# Editing a minibinder against a bacterial ADP-ribosylglycohydrolase

The target is a bacterial ADP-ribosylglycohydrolase, or possibly one domain of it. The site consists mostly of loops, mixing hydrophobic and charged side chains with accessible backbone.

Target sequence: MSHVCPICAVVLEPMPRYPRYVCENCATRAVTAEGRPLVFGNEGLSGGFIAQYADTGEPYDSHACWIDGIPCHADEHRFGGIVIEVLA

Starting binder, 83 residues: QLLKEFVALLTKQAARIMTDEDLKIDLLVAGRRVLRLIRRLEDGDGDGDDDGDRESFHTRRQALIFLIRMYRYVEEEQEQQQQ

Computed backbone of the complex, before any changes:
């Protein structure tokens, strides 16, 4: 079954564990509720979620983000990298 | 480059061993995402600017994270099958 990005509707490969995931292009537009840009990453090789304000590098102590006004949740993919999903 | 070949080969071997179909699908998709990052490095001209060096480091780091996590999931699945 195919998956489409819930933000921009581009066709994506399905990820059964992450059924609401957004495409990589939309993920680059993630911001805080105030509109400040965010970056996410794996804290270490063994795991760890890290989020930072993209403009200052300050820690952002939350998984919450917004893409085009749509509330989302960012977390680690189980095989590494970051997955952002639209909230149910 | 050798990293691309390792990621592709090891992903295929892990997928053959795994029995959980959803896990295999997630693994294959994650593997293709890492391979895209590596291909972007190969398509770059390697001009050595700061952006290129950071992109190379990031790509190698992401590949290592993927391989380590893939190995741990394969090991855990084999232990479950032996129990």
């Amino acid at each position: 079954m195919s998956h489409v990005c819930p933000i921009c509707a581009v066709v994506l490969e399905p990820m059964p564990r992450y059924p609401r995931y957004v495409c990589e292009n939309c993920a680059t537009r993630a911001v805080t509720a105030e509109g400040r840009p965010l970056v996410f990453g794996n804290e270490g090789l063994s795991g760890g979620f890290i989020a930072q304000y993209a403009d200052t590098g300050e820690p952002y102590d939350s998984h919450a983000c917004w893409i085009d006004g749509i509330p989302c949740h960012a977390d680690e993919h189980r095989f590494g990298g970051i997955v952002i999903e639209v909230l149910a | 480059q050798l990293l691309k070949e390792f990621v592709a080969l090891l992903t295929k071997q892990a997928a053959r061993i795994m029995t959980d179909e959803d896990l295999k699908i997630d693994l294959l998709v994650a593997g293709r995402r890492v391979l895209r990052l590596i291909r972007r490095l190969e398509d770059g001209d390697g001009d050595g600017d700061d952006d290129g060096d950071r992109e190379s480091f990031h790509t190698r780091r992401q590949a290592l994270i993927f391989l380590i996590r893939m190995y741990r999931y394969v090991e855990e699945e084999q232990e479950q099958q032996q129990q």

The binder approaches mainly with helices 2 and 3. Helix 2 lies along target E13, M15, P16 and E24, helix 3 meets target N42, L45 and E76, and both reach target R78 and F79.

All structures are predicted, and each edit's effect is inferred from a computed score, not measured. Every candidate is built on and compared with the parent, the best design so far. Residues belong to the binder unless marked as the target's.

## 1. L27→M and I68→R

L27 in helix 2 rests against target F79, and I68 in helix 3 against target L45. The pair is predicted to be beneficial, and this candidate becomes the parent.

M27 keeps the contact with target F79, while R68 only grazes target L45 and S46. Among other shifts, R61 now meets target L45 and Q62 meets target G81, while M18 leaves target F79. Flexible side chains may let the helices settle better, but neither edit can be credited separately.

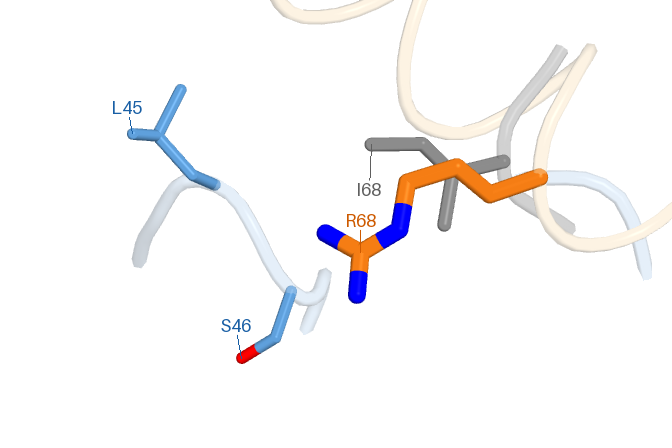
I68→R near target L45 and S46, with the old side chain gray, the new one orange and target residues blue. Dashes in these pictures mark polar contacts in a single prediction; a bond that most other predictions lack is treated as absent in the text.

## 2. Y73→L

Y73 in helix 3 lies against target F79. The leucine candidate is inferior by the score and is dropped.

L73 touches target R78 and F79, but D26 loses its packing and salt bridge with target R78. The larger aromatic side chain may help maintain the geometry of that neighboring charge pair.

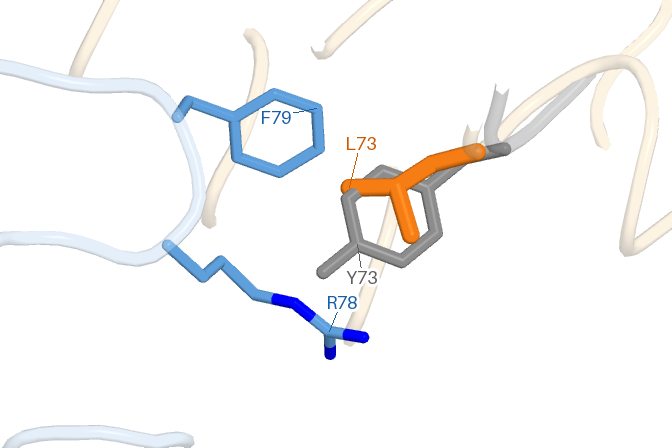
Y73→L beside target R78 and F79.

## 3. V29→I and Y73→L

V29 in helix 2 contacts target E13 and M15, while Y73 contacts target F79. Together these edits are expected to hurt badly, so the parent stays.

The binder cannot be placed with confidence. Since Y73→L alone costs less, V29→I appears to add damage in this background, perhaps because the larger branched side chain fits poorly.

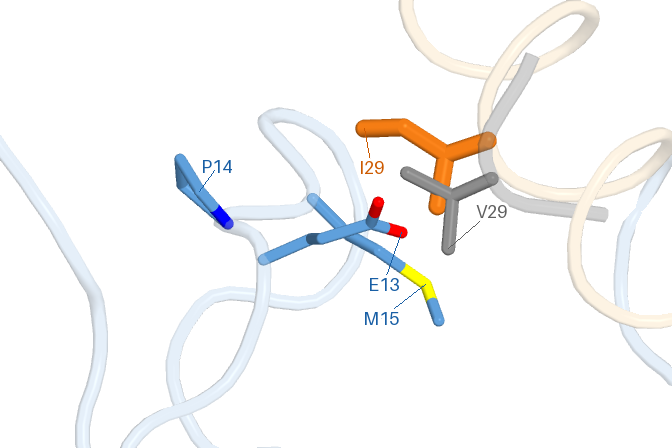
V29→I with target E13, P14 and M15.

## 4. H58→R

H58 in helix 3 has no consistent contact with the target. Arginine here is expected to help, and the edit is carried forward.

R58 has no consistent partner either, so contacts do not explain the gain. Arginine's greater helix propensity or its charge could contribute.

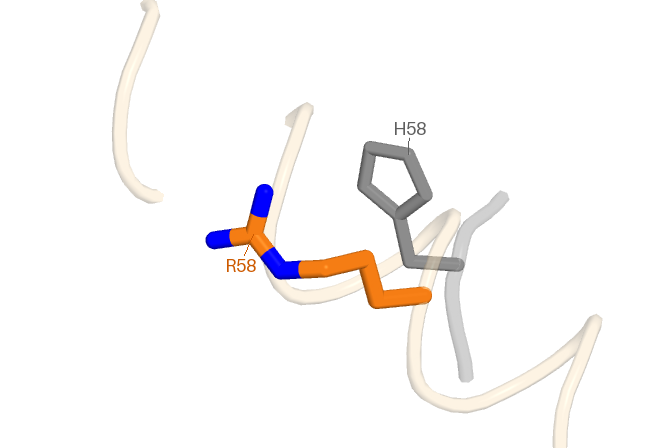
H58→R, with no target residue close enough to draw.

## 5. D26→W and M27→W

D26 in helix 2 forms a salt bridge with target R78 and a hydrogen bond to the backbone of target R17. Both D26 and M27 touch target F79. The double tryptophan is predicted to be strongly deleterious and is discarded.

No reliable binding arrangement emerges. Losing the aspartate's polar contacts and crowding two bulky rings around target F79 are both plausible causes.

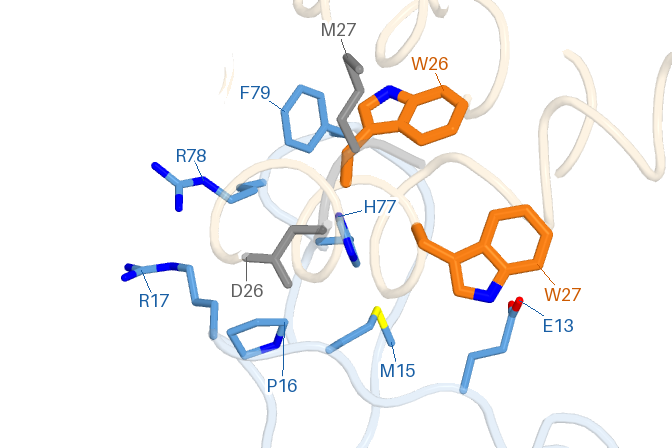
D26→W and M27→W laid onto the parent's pose, with target residues including R17, R78 and F79.

## 6. R36→K and R69→Q

R36 in helix 2 pairs with target E24. R69 in helix 3 pairs with target E76, touches target F79 and hydrogen-bonds to the target backbone at S46, H77 and R78. By the score, this candidate is inferior, and the parent stands.

K36 preserves its salt bridge, although R33 loses its own to target E24. Q69 retains only the contacts with target F79 and the target R78 backbone. Shorter, neutral glutamine probably cannot replace arginine's network, but either edit could contribute.

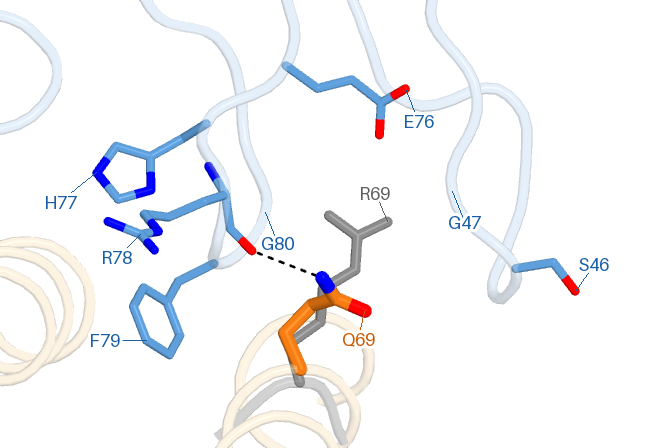
R69→Q with target residues including S46, E76, H77, R78 and F79.

## 7. R33→T and Y73→I

R33 in helix 2 makes a salt bridge with target E24 and a hydrogen bond to the backbone of target I82. Y73 leans on target F79. The combination is expected to hurt greatly and is not kept.

T33 makes no lasting target contact, whereas I73 touches target R78 and F79. R69 also loses its bond to the target S46 backbone. Threonine is probably too short to reach arginine's partners, though replacing Y73 may add to the cost.

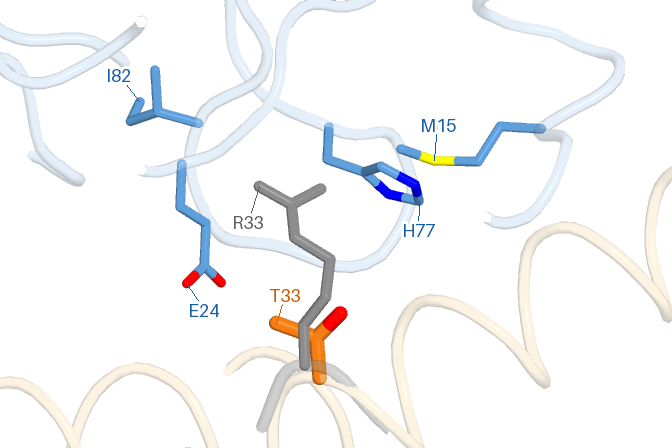
R33→T with target M15, E24, H77 and I82.

## 8. D26→F and R36→Y

D26 engages target R17, R78 and F79, and R36 pairs with target E24. The candidate is far inferior by the score, leaving the parent in place.

Its position on the target is too uncertain for contacts to be read. Both edits replace a salt-bridging residue with a neutral ring, which may remove two anchors from helix 2 at once.

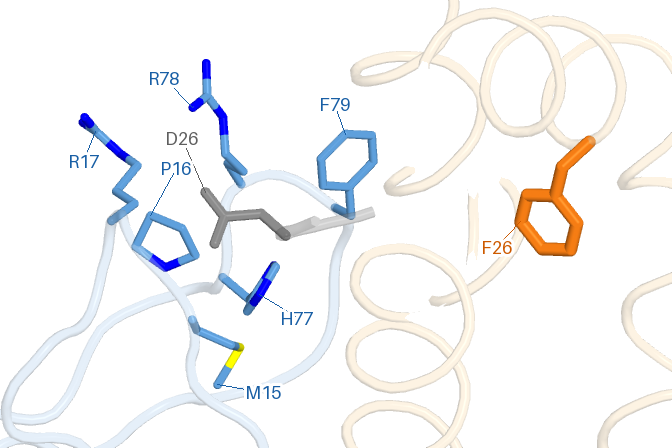
D26→F laid onto the parent's pose, near target R17, R78 and F79.

## 9. V29→L and R33→H

V29 sits against target E13 and M15, while R33 links target E24 and I82. These edits are predicted to be highly deleterious, and neither is retained.

L29 keeps valine's partners. H33 hydrogen-bonds to target E24 but lacks the salt bridge and the bond to target I82, and D26 loses its bond to target R17. As with threonine, reduced reach and charge at position 33 are a likely cause, although neither candidate isolates that position.

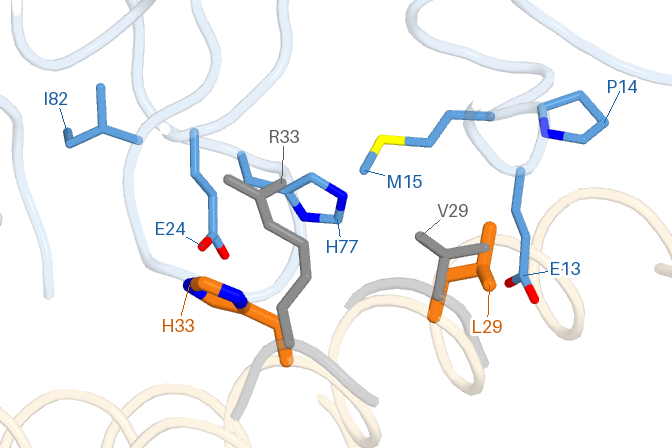
V29→L and R33→H with target residues including E13, M15, E24 and I82.

## 10. I25→R

I25 in helix 2 touches target P16. The arginine candidate is superior by the score and takes over as parent.

R25 still lies against target P16, with no new salt bridge. Y73 gains contact with target R78, while V29 loses target E13. Arginine's aliphatic stem may preserve the packing while its charged tip suits the solvent, but the contacts give no clear explanation.

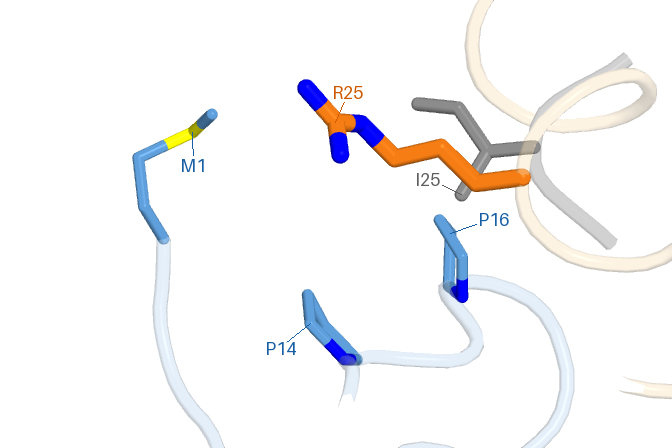
I25→R beside target M1, P14 and P16.

## 11. D26→L

D26 bonds to the target R17 backbone, pairs with target R78 and touches target F79. Leucine is expected to hurt severely, so aspartate stays.

The prediction settles on no dependable pose. Leucine branches at the same carbon as aspartate, but its side chain has no charge and accepts no hydrogen bonds. This single edit suggests that the polar contacts matter, consistent with the tryptophan and phenylalanine candidates.

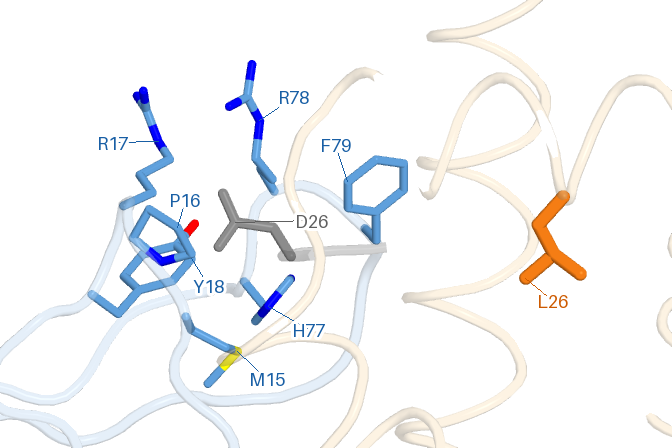
D26→L laid onto the parent's pose, near target P16, R17, R78 and F79.

## 12. R68→M

R68 makes only glancing contact with target L45 and S46. Methionine is predicted to be deleterious and is not adopted.

M68 and L64 both settle against target L45. However, R61 loses that residue, I65 loses target G47, and R69 loses its bond to target S46. The added hydrophobic contact may come at the expense of how the rest of helix 3 fits this loop.

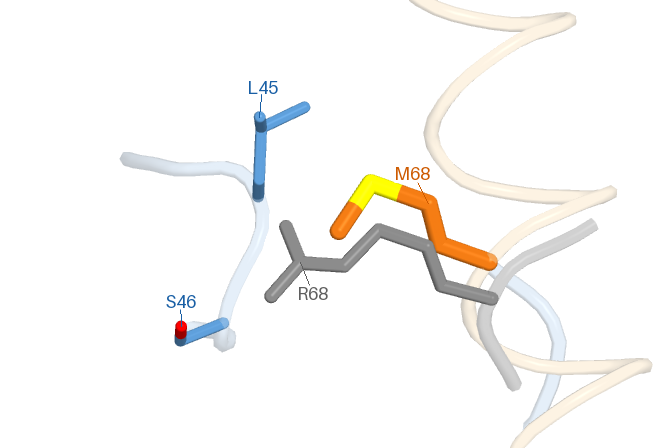
R68→M next to target L45 and S46.

## 13. I65→R

I65 in helix 3 nestles against target N42, L45 and G47. By the score, the arginine candidate is far inferior, and isoleucine remains.

R65 hydrogen-bonds to target N42 and the target backbone at G44 and L45, and forms a salt bridge with target E76. These contacts look favorable and do not explain the result. Burying a charge near R69, which already pairs with target E76, may cost more than the new bonds return.

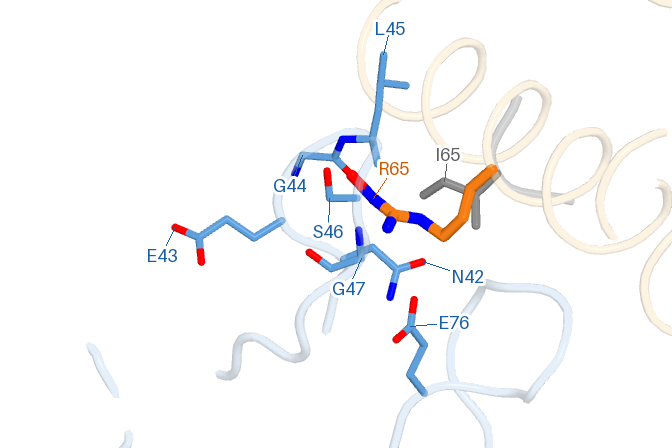
I65→R with target N42 through G47 and E76.

## 14. R69→N and Y73→E

R69 pairs with target E76, bonds to the target backbone at S46 and R78, and touches target F79. Y73 rests on target R78 and F79. The pair is expected to hurt substantially and is set aside.

N69 loses target E76 and S46. E73 gains a salt bridge with target R78 and still touches target F79, which A30 no longer does. The new charge pair apparently cannot offset the losses, though the two edits' effects are entangled.

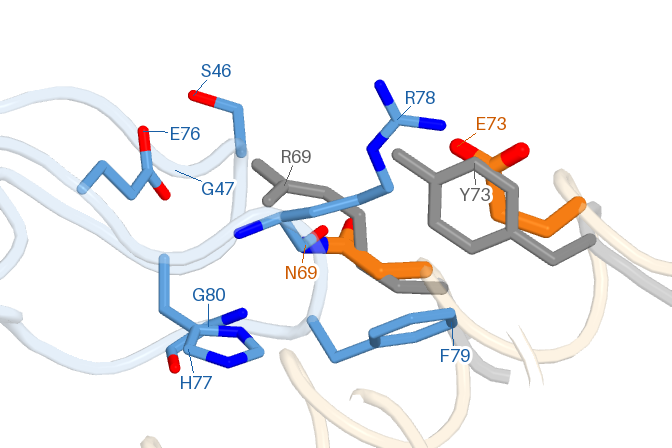
R69→N and Y73→E with target residues including S46, E76, R78 and F79.

## 15. R69→N

Here only R69 changes, starting from the same contacts with target S46, E76, R78 and F79. The edit is predicted to be strongly deleterious, so the parent is unchanged.

N69 keeps target R78 and F79 but again loses target E76 and S46. R68 picks up a backbone bond to target S46, evidently without compensating. Arginine's length and positive charge both seem valuable at position 69.

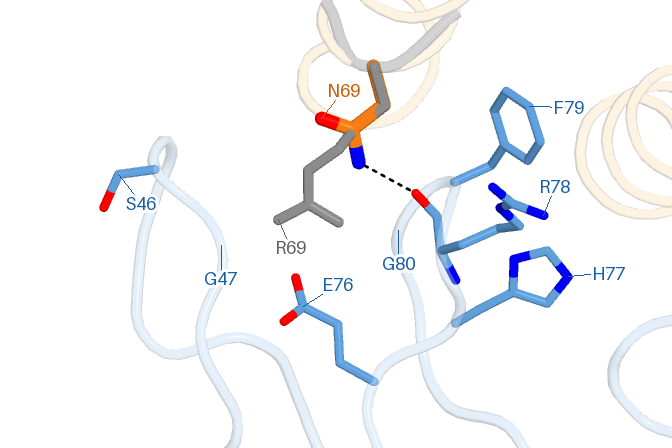
R69→N with target S46, G47 and E76 through G80.

## 16. R32→F

R32 in helix 2 forms a salt bridge with target E13. Phenylalanine is predicted to be roughly neutral, and the parent keeps arginine.

F32 has no persistent target contact. The lost bridge therefore looks dispensable, perhaps because a charge pair exposed to water yields little net benefit.

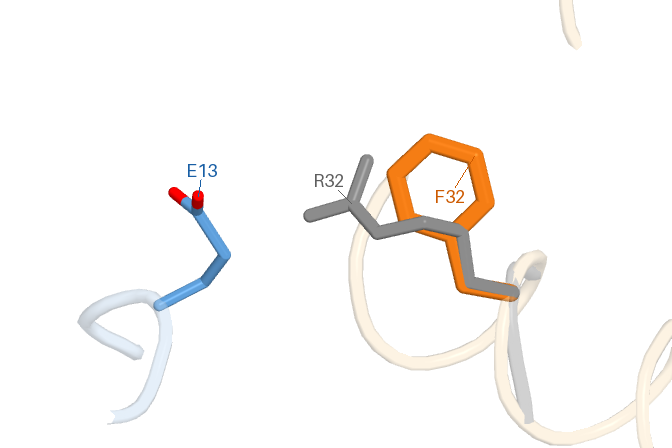
R32→F beside target E13.

## 17. T11→I and T19→V

Neither T11 in helix 1 nor T19 in the following loop contacts the target consistently. Together the edits are expected to help, and both enter the parent.

I11 and V19 also lack regular target partners, so the gain is not explained by contacts. More hydrophobic side chains might improve the binder's own packing, but their separate contributions are unknown.

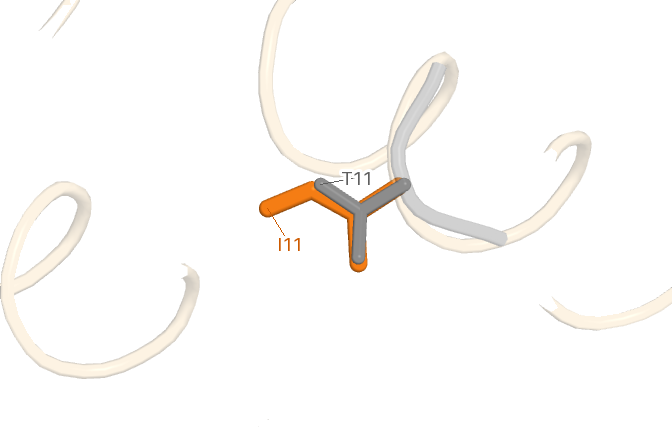
T11→I, with no target residue near enough to show.

## 18. D50→A and R69→N

D50 in helix 3 has no stable target contact. R69 engages target E76 and F79 and the target backbone at S46, H77 and R78. This candidate is inferior by the score and is dropped.

A50 stays out of the interface, N69 keeps only target R78 and F79, and R68 again bonds to target S46. The reduced network at position 69 is the likely cause. The penalty is smaller than in candidate 15, but the parent also differs, so D50→A cannot be credited.

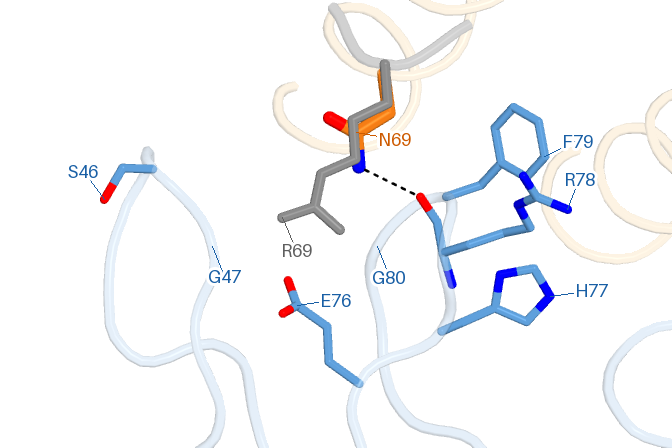
R69→N with target residues including S46, E76, H77 and R78.

## What this target wants from a binder

The best design is candidate 17, which carries T11→I, T19→V, I25→R, L27→M, H58→R and I68→R. It is far superior to the start by the score, and its interface is predicted with confidence.

Final sequence: QLLKEFVALLIKQAARIMVDEDLKRDMLVAGRRVLRLIRRLEDGDGDGDDDGDRESFRTRRQALIFLRRMYRYVEEEQEQQQQ

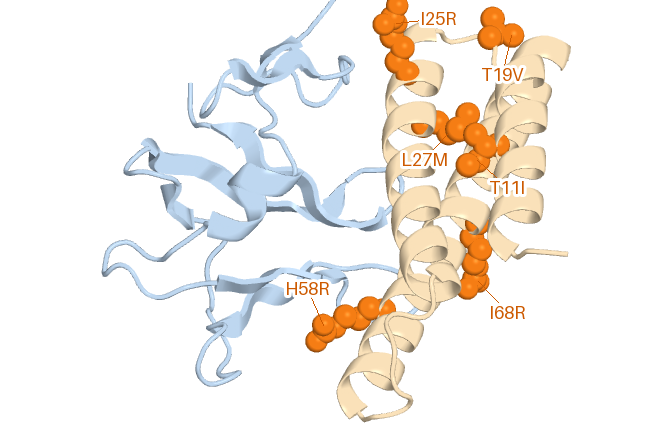
The final complex, with the target pale blue, the binder pale orange and side chains that differ from the start as orange spheres.

The predictions favor a largely hydrophobic cradle around target F79, supplied by M18, L23, M27, A30, F66, M70 and Y73. Around it they favor precisely placed charges: aspartate at 26 for target R78 and the target R17 backbone, and arginine at 69 for target E76 and nearby backbone. Arginine at 33, reaching target E24 and I82, also looks important, although that evidence comes from paired edits.

Arginine is preferred over isoleucine at 25, histidine at 58 and methionine at 68, while position 65 favors hydrophobic isoleucine over arginine. The salt bridge at 32 appears optional, and positions outside the interface can still bring predicted gains.

The predictions argue against hydrophobic replacements at 26, shorter neutral residues at 33 or 69, and leucine at 73, especially together with isoleucine at 29. They favor preserving the existing polar network, since even several new contacts can accompany a much poorer result.